# An antibody interface on a HicA family toxin

The target is a type II toxin-antitoxin system HicA family toxin from Bacillota: MTTDPMEKDVLEGILERKGFTHLNVRKHGNHLVIYSVEDDEKVNRARLTKVTAQYYQLGMADHRGKWESTPFRGTMDEMVTLLTNDFAFALAPW

The starting binder is an antibody Fv: VH: QVQLVQSGAEVKKPGASVKVSCKAFGYTFTDYGIHWVRQAPGQGLEWVGWIISINGYTNYAQKFQGRVTMTRDTSISTAYMELSRLRSDDTAVYYCARMTGVYGSLAIWGQGTMVTVSS VL: DIQMTQSPSSVSASVGDRVTIACRASESVGKALNWYQQRPGKAPQLLIYAASRLQSGVPSRFSGSGSGTDFTLTINSLQPEDFATYYCQQQYGFTLTFGGGTKLEIK

A model of the two together, with the target as the first chain:
């Protein structure tokens, strides 16, 4: 199941409203990838992987840049809340 | 004011278990997870693990995997850390701490709980 | 599995001195590096987050710098209340790791 363009814009809007203005979102297949730009290079931080029409799986980039899935699934709002409250260290500006 | 208040000092024998509590005040408990950090006398800080308060999911430092259990009771805004099969080198002050703000730094700390393990 | 190495383990200094404390990560942590101050008998307190950003209420004589693997905490013009132990801590990934600490003592 692929993501649509509106989902990218919705996620960017949520992140901006929560104060994460240094983050960008791109589509990649069934993923919405959250990244920052550091020294003109994209750095992946987290992603939401579409599991169903309404639910996403949260994943995070590790210190080596590899994706690690979390056990967390939920709506976009639920996953962003978890990410910005409990995993905010992964999103900090550099 | 945001505050974490921990249970009192404990004295235990080797092989026993200890359960330390951490009660949260001044914020919505389920909005932030609770981290546990210990410090042996005269030694540095050592991260034990954390629990996500809303759903109870945990992540432990590998050193403690299999001996530590972190739980919480959302109805009383309290997190717990239980350490089993105690040995003398588990003697330490155990702190609970909460992340703060957008950057997720440990800025809110409890007062610490001394756990002494001796025969 | 990121190891944090602090140096020196202790330093003796006088009020008014400038002190620099180093922290090295075994792998890159970007800017995901915090500094804490701990006074005897007290819980640690956050000083610096994201390598260089001062926590609210922290005096400007404290500064942090670095990215990747090499980080420094600098205290300009030491004050009597600055004699404490300082810890770096990484938060890049799902686990946290502290450095071994640097005890700052009065000379």
């Amino acid at each position: 199941m692929t993501t649509d363009p509106m989902e990218k814009d919705v996620l960017e809007g949520i992140l901006e409203r929560k104060g994460f203005t240094h983050l960008n979102v791109r589509k990649h297949g069934n993923h919405l990838v959250i990244y920052s730009v550091e020294d003109d290079e994209k750095v992946n931080r987290a992603r939401l992987t579409k599991v169903t029409a309404q639910y996403y799986q949260l994943g995070m980039a590790d210190h080596r840049g590899k994706w690690e899935s979390t056990p967390f699934r939920g709506t976009m709002d639920e996953m962003v809340t978890l990410l910005t409250n409990d995993f905010a260290f992964a999103l900090a500006p550099w | 004011q945001v505050q974490l208040v921990q249970s009192g000092a404990e004295v235990k024998k080797p092989g026993a278990s200890v359960k330390v509590s951490c009660k949260a005040f001044g914020y919505t408990f389920t909005d932030y997870g609770i981290h546990w950090v210990r410090q042996a006398p005269g030694q540095g800080l050592e991260w034990v693990g954390w629990i996500i308060s809303i759903n109870g999911y945990t992540n432990y430092a590998q050193k403690f995997q299999g001996r530590v259990t972190m739980t919480r009771d959302t109805s009383i805004s309290t997190a717990y850390m239980e350490l089993s099969r105690l040995r003398s080198d588990d003697t330490a002050v155990y702190y609970c701490a909460r992340m703060t703000g957008v950057y997720g730094s440990l800025a809110i700390w409890g007062q610490g709980t001394m756990v002494t393990v001796s025969s | 599995d990121i190891q944090m190495t602090q140096s020196p383990s202790s330093v003796s200094a006088s009020v008014g001195d400038r002190v620099t404390i180093a922290c090295r990560a075994s792998e890159s942590v970007g800017k995901a590096l915090n500094w804490y101050q701990q006074r005897p008998g007290k819980a640690p307190q956050l000083l610096i987050y994201a390598a260089s950003r001062l926590q609210s209420g922290v005096p400007s004589r404290f500064s942090g710098s670095g990215s990747g693997t090499d980080f420094t905490l600098t205290i300009n013009s030491l004050q009597p209340e600055d004699f404490a132990t300082y810890y770096c801590q990484q938060q890049y990934g799902f686990t946290l790791t502290f450095g071994g600490g640097t005890k700052l003592e009065i000379k």

The site combines a helical stretch of the target, from E78 to F89, with strand residue M60 and loop residues that include P71, F72 and W94. It offers many nonpolar side chains, interspersed with polar N85 and acidic E78 and D86.

HC and LC denote the binder's heavy and light chains, each numbered sequentially rather than by an antibody scheme. Every structure and binding effect here is computed, not measured. Each round mutates the running best and is compared with it, beginning with the starting design, which has no reliable placement on the target.

## Loops of both chains

Round 1 changes HC Y to D at position 57 and LC E to S at position 27. The variant comes out behind in the prediction. Neither it nor the starting design is placed with confidence, so contacts cannot explain the difference.

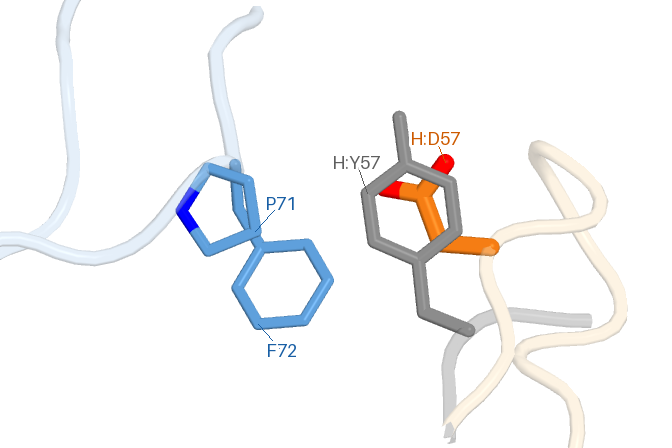
HC Y to D at position 57, with the old side chain gray, the new one orange, and target P71 and F72 blue. Throughout, dashed lines are the polar contacts of just the one model drawn; the text counts only contacts that most of the models share.

Round 2 pairs HC W to M at position 50 with LC F to K at position 94. Predicted affinity is lower. Both mutations remove aromatic rings, which often supply binding surface, but without a dependable pose the cause remains open.

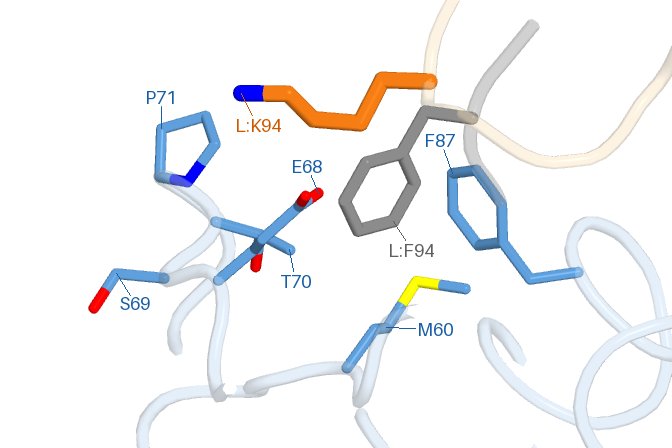
LC F to K at position 94, with target residues including M60, T70 and F87.

In round 3, HC Y to L at position 57 accompanies HC G to W at position 101. The pair is predicted to be damaging. Again there are no trustworthy contacts to interpret, and the starting design remains the running best.

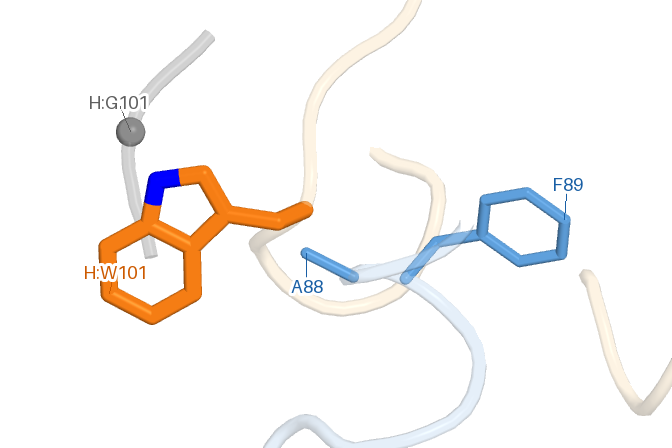
HC G to W at position 101 near target A88 and F89, with the old binder laid onto the new pose.

Round 4 changes HC I to L at position 54. This variant comes out ahead in the prediction and becomes the running best. The complex now has an interpretable pose, yet HC L54 makes no consistent contact with the target. Leucine branches farther from the backbone than isoleucine and may suit the CDR-H2 loop better, though the contacts do not establish this.

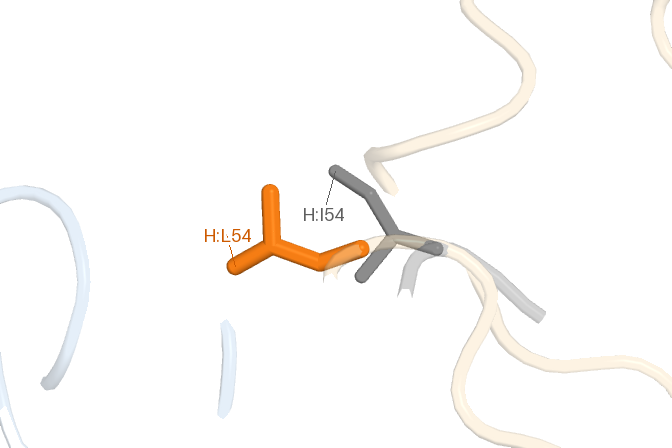
HC I to L at position 54, with no target residue close enough to be drawn.

## CDR-H1 and the CDR3 loops

Round 5 combines HC Y to R at position 32 with HC G to V at position 101. Predicted affinity is lower, and neither is kept. In the running best, HC Y32 rests against target N85, while HC G101 grazes target F20, T84 and A88. The variant loses its reliable placement, perhaps through loss of the ring, crowding by valine, or both.

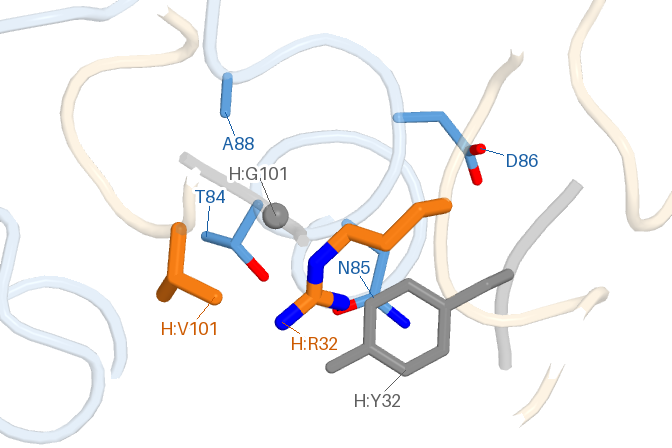
HC Y to R at position 32 and G to V at position 101, with target T84, N85, D86 and A88.

Round 6 changes LC Y to T at position 92 and LC F to I at position 94. The prediction puts it behind. Beforehand, LC Y92 lies against target D62, and LC F94 against target M60, T70, F72 and F87. Afterward the pose is uncertain, which suggests that the smaller, branched side chains cannot replace at least one of these rings.

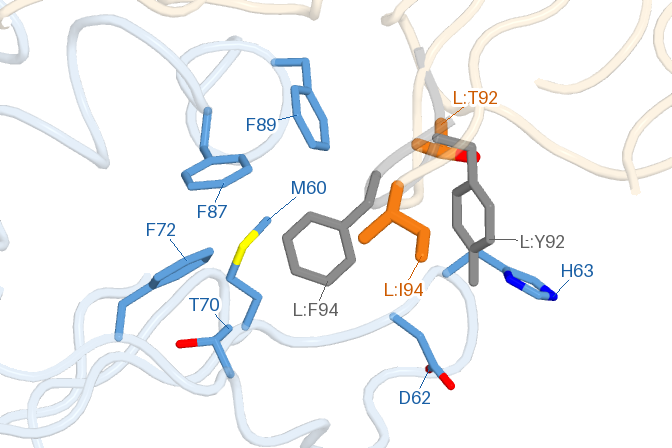
LC Y to T at position 92 and F to I at position 94, laid onto the earlier pose near target M60, D62, F72 and F87.

## CDR-H2 and the surface around target F72

Round 7 introduces HC N to F at position 55 and HC Y to V at position 57. Predicted affinity is much higher, and both mutations are carried forward. Where asparagine only brushes target F72, HC F55 packs against both F72 and M79, plausibly burying more nonpolar surface. HC V57 retains the tyrosine's contacts with target P71 and F72.

The surrounding interface also adjusts. HC I52 takes over from HC W50 against target D86, and HC L54 reaches target E78, while contacts with target L91 and P93 disappear. This round alone cannot divide the credit between the mutations.

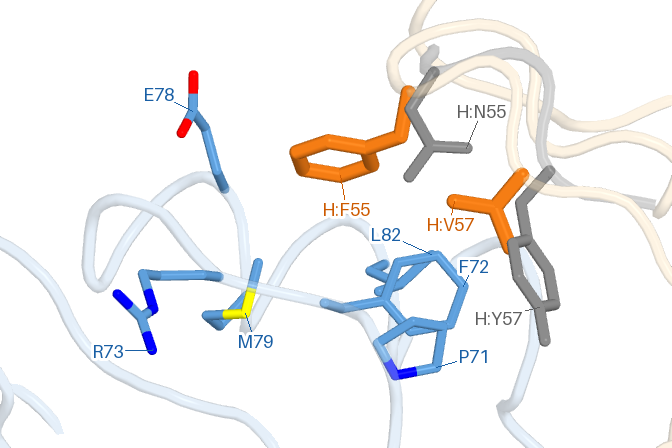
HC N to F at position 55 and Y to V at position 57, with target residues including P71, F72 and M79.

## The edges near target W94 and E78

Round 8 changes HC Y to H at position 103 and LC G to K at position 30. The pair is predicted to be advantageous and joins the running best. HC Y103 lies against target A92, whereas histidine only skims target A88. LC K30 reaches target W94, giving that position a steady contact that glycine lacks, although LC Q91 loses target F89 and LC Y92 loses target H63. Lysine's long chain suits an indole face, but either mutation could account for the gain.

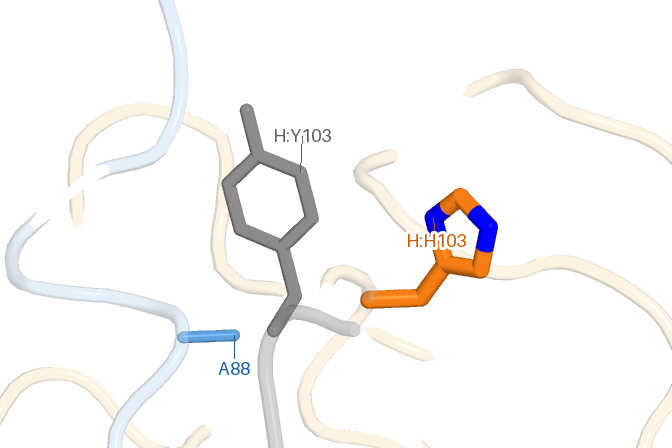
HC Y to H at position 103 near target A88, with the old binder laid onto the new pose.

Round 9 changes HC L to D at position 54. The variant falls far behind in the prediction. Leucine packs against target E78, and with aspartate the binder no longer has a dependable pose. A likely reason is that the mutation both removes nonpolar packing and brings two negative charges together.

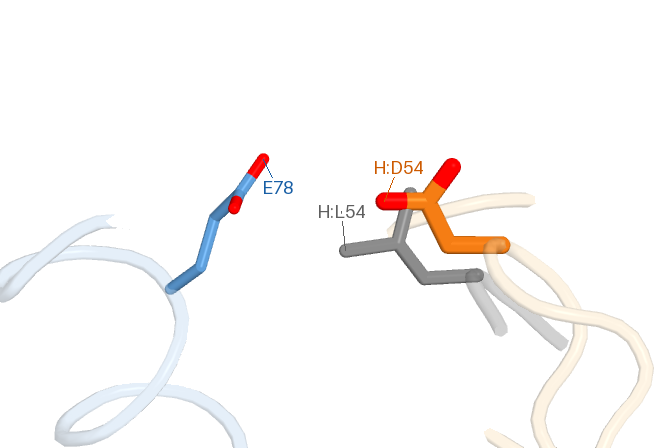
HC L to D at position 54 near target E78, with the variant laid onto the earlier pose.

Round 10 couples LC K to E at position 31 with LC Y to F at position 92. Predicted affinity is lower. LC position 31 trades a glancing contact with target W94 for one with P93, while the ring at LC position 92 keeps target W94 but loses F89. The effects of reversing a charge and removing a hydroxyl cannot be separated here.

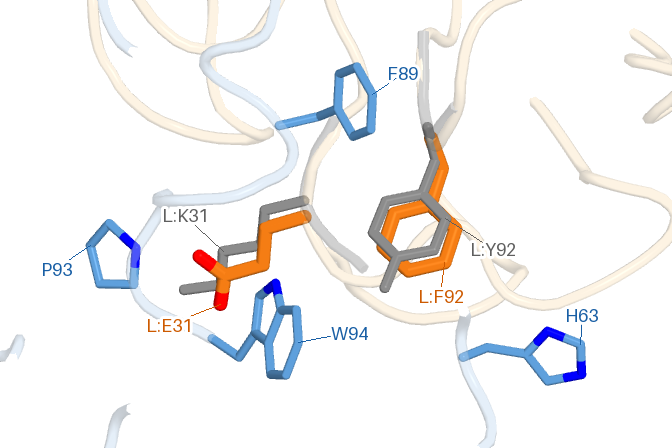
LC K to E at position 31 and Y to F at position 92, with target H63, F89, P93 and W94.

## The CDR3 loops near target M60 and A88

Round 11 changes HC V to D at position 102 and LC F to S at position 94. Together they are predicted to be severely damaging. HC V102 lightly touches target F20, T84 and A88, and LC F94 packs against target M60 and F87; neither replacement holds a steady contact. HC I52 also loses target F87 and LC Y92 loses target W94, though HC D31 gains target T81. Lost hydrophobic packing is a reasonable explanation, with each mutation's share unknown.

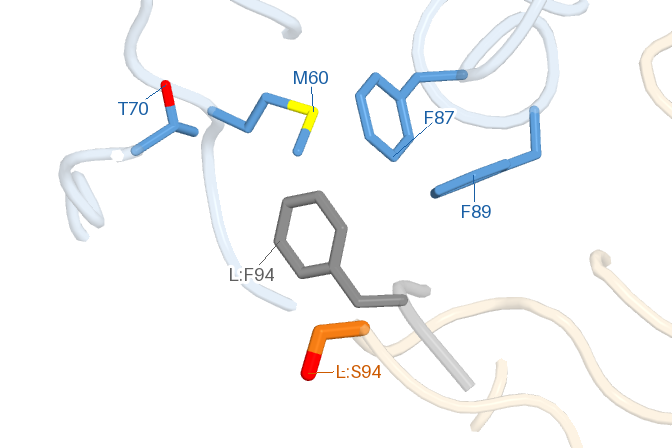
LC F to S at position 94, with target M60, T70, F87 and F89.

Round 12 changes LC G to Y at position 93. The mutation is predicted to be tolerated, with affinity about unchanged, and is not carried forward. Glycine just reaches target F89, whereas tyrosine lies against target M60, D62 and E68 and hydrogen bonds to E68. LC Q91 gains target F89, but LC Y92 loses target W94, which may offset the gains. Added contacts need not raise predicted affinity.

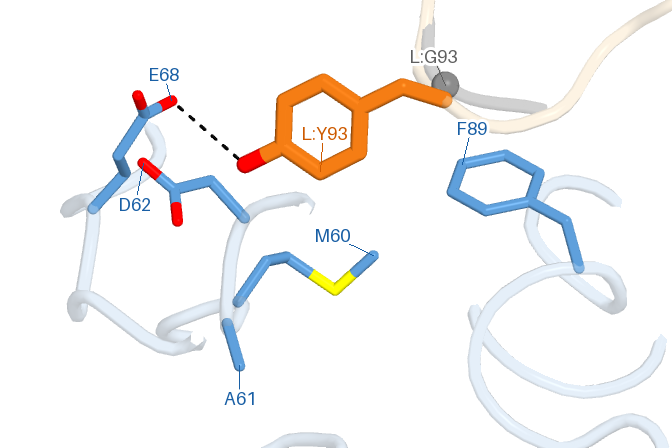
LC G to Y at position 93, with target M60, A61, D62, E68 and F89.

Round 13 combines HC G to D at position 101 with the reversion of LC K to G at position 30. It comes out behind in the prediction. Aspartate keeps faint contacts with target T84 and N85 but not A88, and LC position 30 loses target W94. This fits a useful role for the lysine, although a carboxylate beside the helix could carry its own cost.

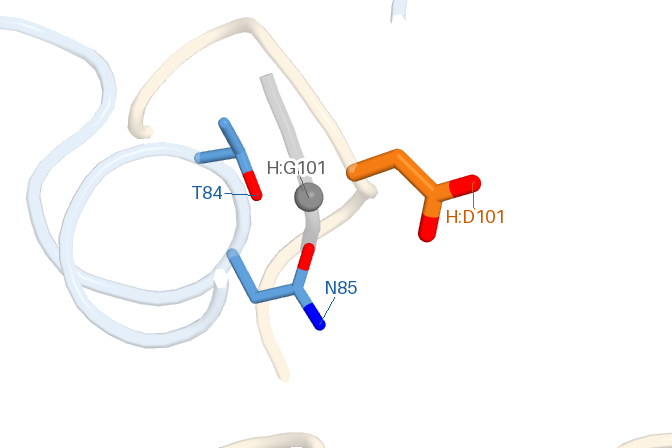
HC G to D at position 101, with target T84 and N85.

## The heavy chain along target M79 to F87

Round 14 changes only HC F to S at position 55. Predicted affinity is much lower. Serine scarcely reaches target F72 and loses M79. The pose shifts: HC L54 leaves target E78, and HC M99 moves from target D86 to F89. New contacts, including a salt bridge between LC K30 and target E41, do not compensate. This single mutation shows that HC F55 matters in its own right, probably as a hydrophobic anchor.

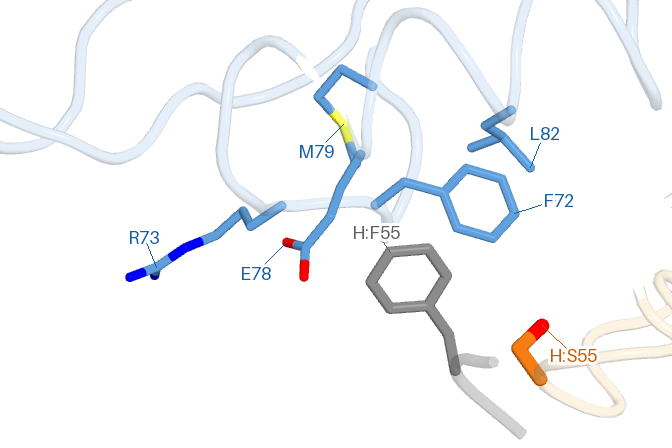
HC F to S at position 55, with target F72, R73, E78, M79 and L82.

Round 15 changes HC I to Y at position 52, which is predicted to be damaging. Isoleucine fits among target F72, L82, D86 and F87, and tyrosine keeps all but F87. HC W50 gains target L82 and a hydrogen bond to D86, while LC Y92 loses target W94. The larger ring seems to rearrange a region better suited to a compact side chain.

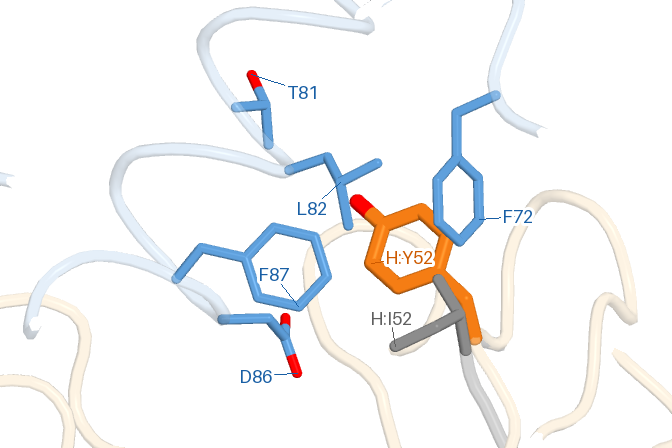
HC I to Y at position 52, with target F72, T81, L82, D86 and F87.

Round 16 pairs HC F to L at position 55 with LC K to R at position 30. The prediction places it far behind. Arginine preserves the contact with target W94, while leucine keeps target F72 but misses M79. Elsewhere, LC F94 gains target F72 and LC Y92 loses target W94. The missing M79 contact echoes round 14 and suggests that hydrophobicity alone is insufficient, though the arginine may contribute.

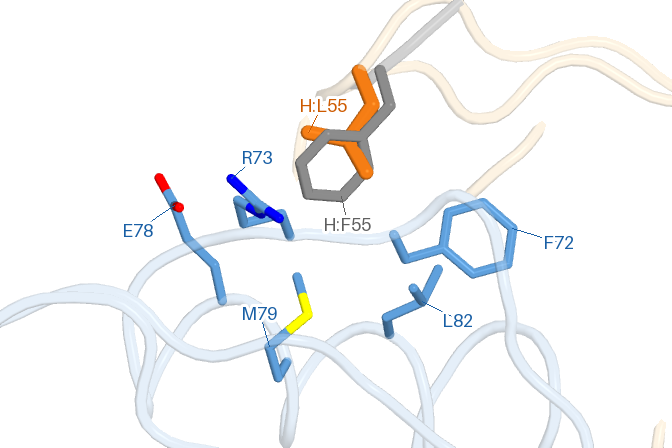
HC F to L at position 55, with target F72, R73, E78, M79 and L82.

Round 17 changes HC F to Y at position 55 and LC G to V at position 93. Predicted affinity is far lower. Tyrosine contacts target F72 but not M79, and valine only brushes target H63 and F89. The light chain gains some contacts, but HC L54 loses target E78 and HC M99 loses target D86. The added hydroxyl may fit the nonpolar patch poorly, or valine may strain CDR-L3.

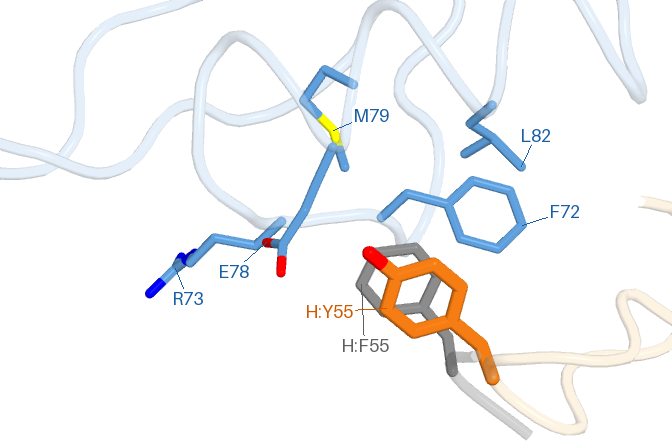
HC F to Y at position 55, with target F72, R73, E78, M79 and L82.

Round 18 changes HC G to Y at position 33. It is predicted to be strongly damaging. The glycine backbone hydrogen bonds to target D86, and the tyrosine variant cannot be placed reliably. A bulky side chain probably prevents the close approach that this bond requires.

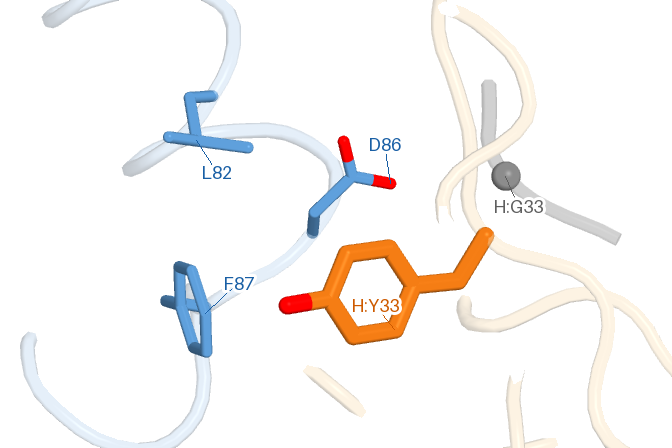
HC G to Y at position 33, with target L82, D86 and F87.

## The whole interface

The best design overall comes from round 8 and is far ahead of the start in the prediction, with a confidently modelled interface. Its HC carries I to L at position 54, N to F at position 55, Y to V at position 57 and Y to H at position 103. Its LC carries G to K at position 30.

Its sequence is: VH: QVQLVQSGAEVKKPGASVKVSCKAFGYTFTDYGIHWVRQAPGQGLEWVGWIISLFGVTNYAQKFQGRVTMTRDTSISTAYMELSRLRSDDTAVYYCARMTGVHGSLAIWGQGTMVTVSS VL: DIQMTQSPSSVSASVGDRVTIACRASESVKKALNWYQQRPGKAPQLLIYAASRLQSGVPSRFSGSGSGTDFTLTINSLQPEDFATYYCQQQYGFTLTFGGGTKLEIK

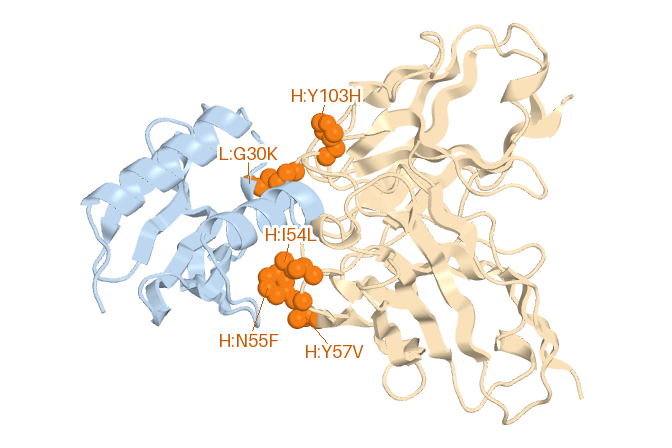
The whole final complex, with the target pale blue, the binder pale orange and side chains that differ from the start as orange spheres.

Against this target, the predictions favor a closely fitted, nonpolar CDR-H2. The clearest evidence supports phenylalanine at HC 55 across target F72 and M79, compact isoleucine at HC 52 among target F72, L82, D86 and F87, and leucine at HC 54 beside target E78. HC V57 and W50 extend this surface over target P71 and F87, respectively.

At target N85 and D86, the predictions favor a close approach, with backbone hydrogen bonds from HC D31 and G33 and packing from HC Y32 and M99. On the light chain, they favor aromatic LC F94 against target M60 and F87, LC Y92 against target F89 and W94, and the long LC K30 side chain against target W94, although these preferences rest on paired mutations.

The changes to avoid, by the same predictions, are bulk at HC 33, a large ring at HC 52, negative charge at HC 54 and replacements at HC 55 that give up contact with target M79.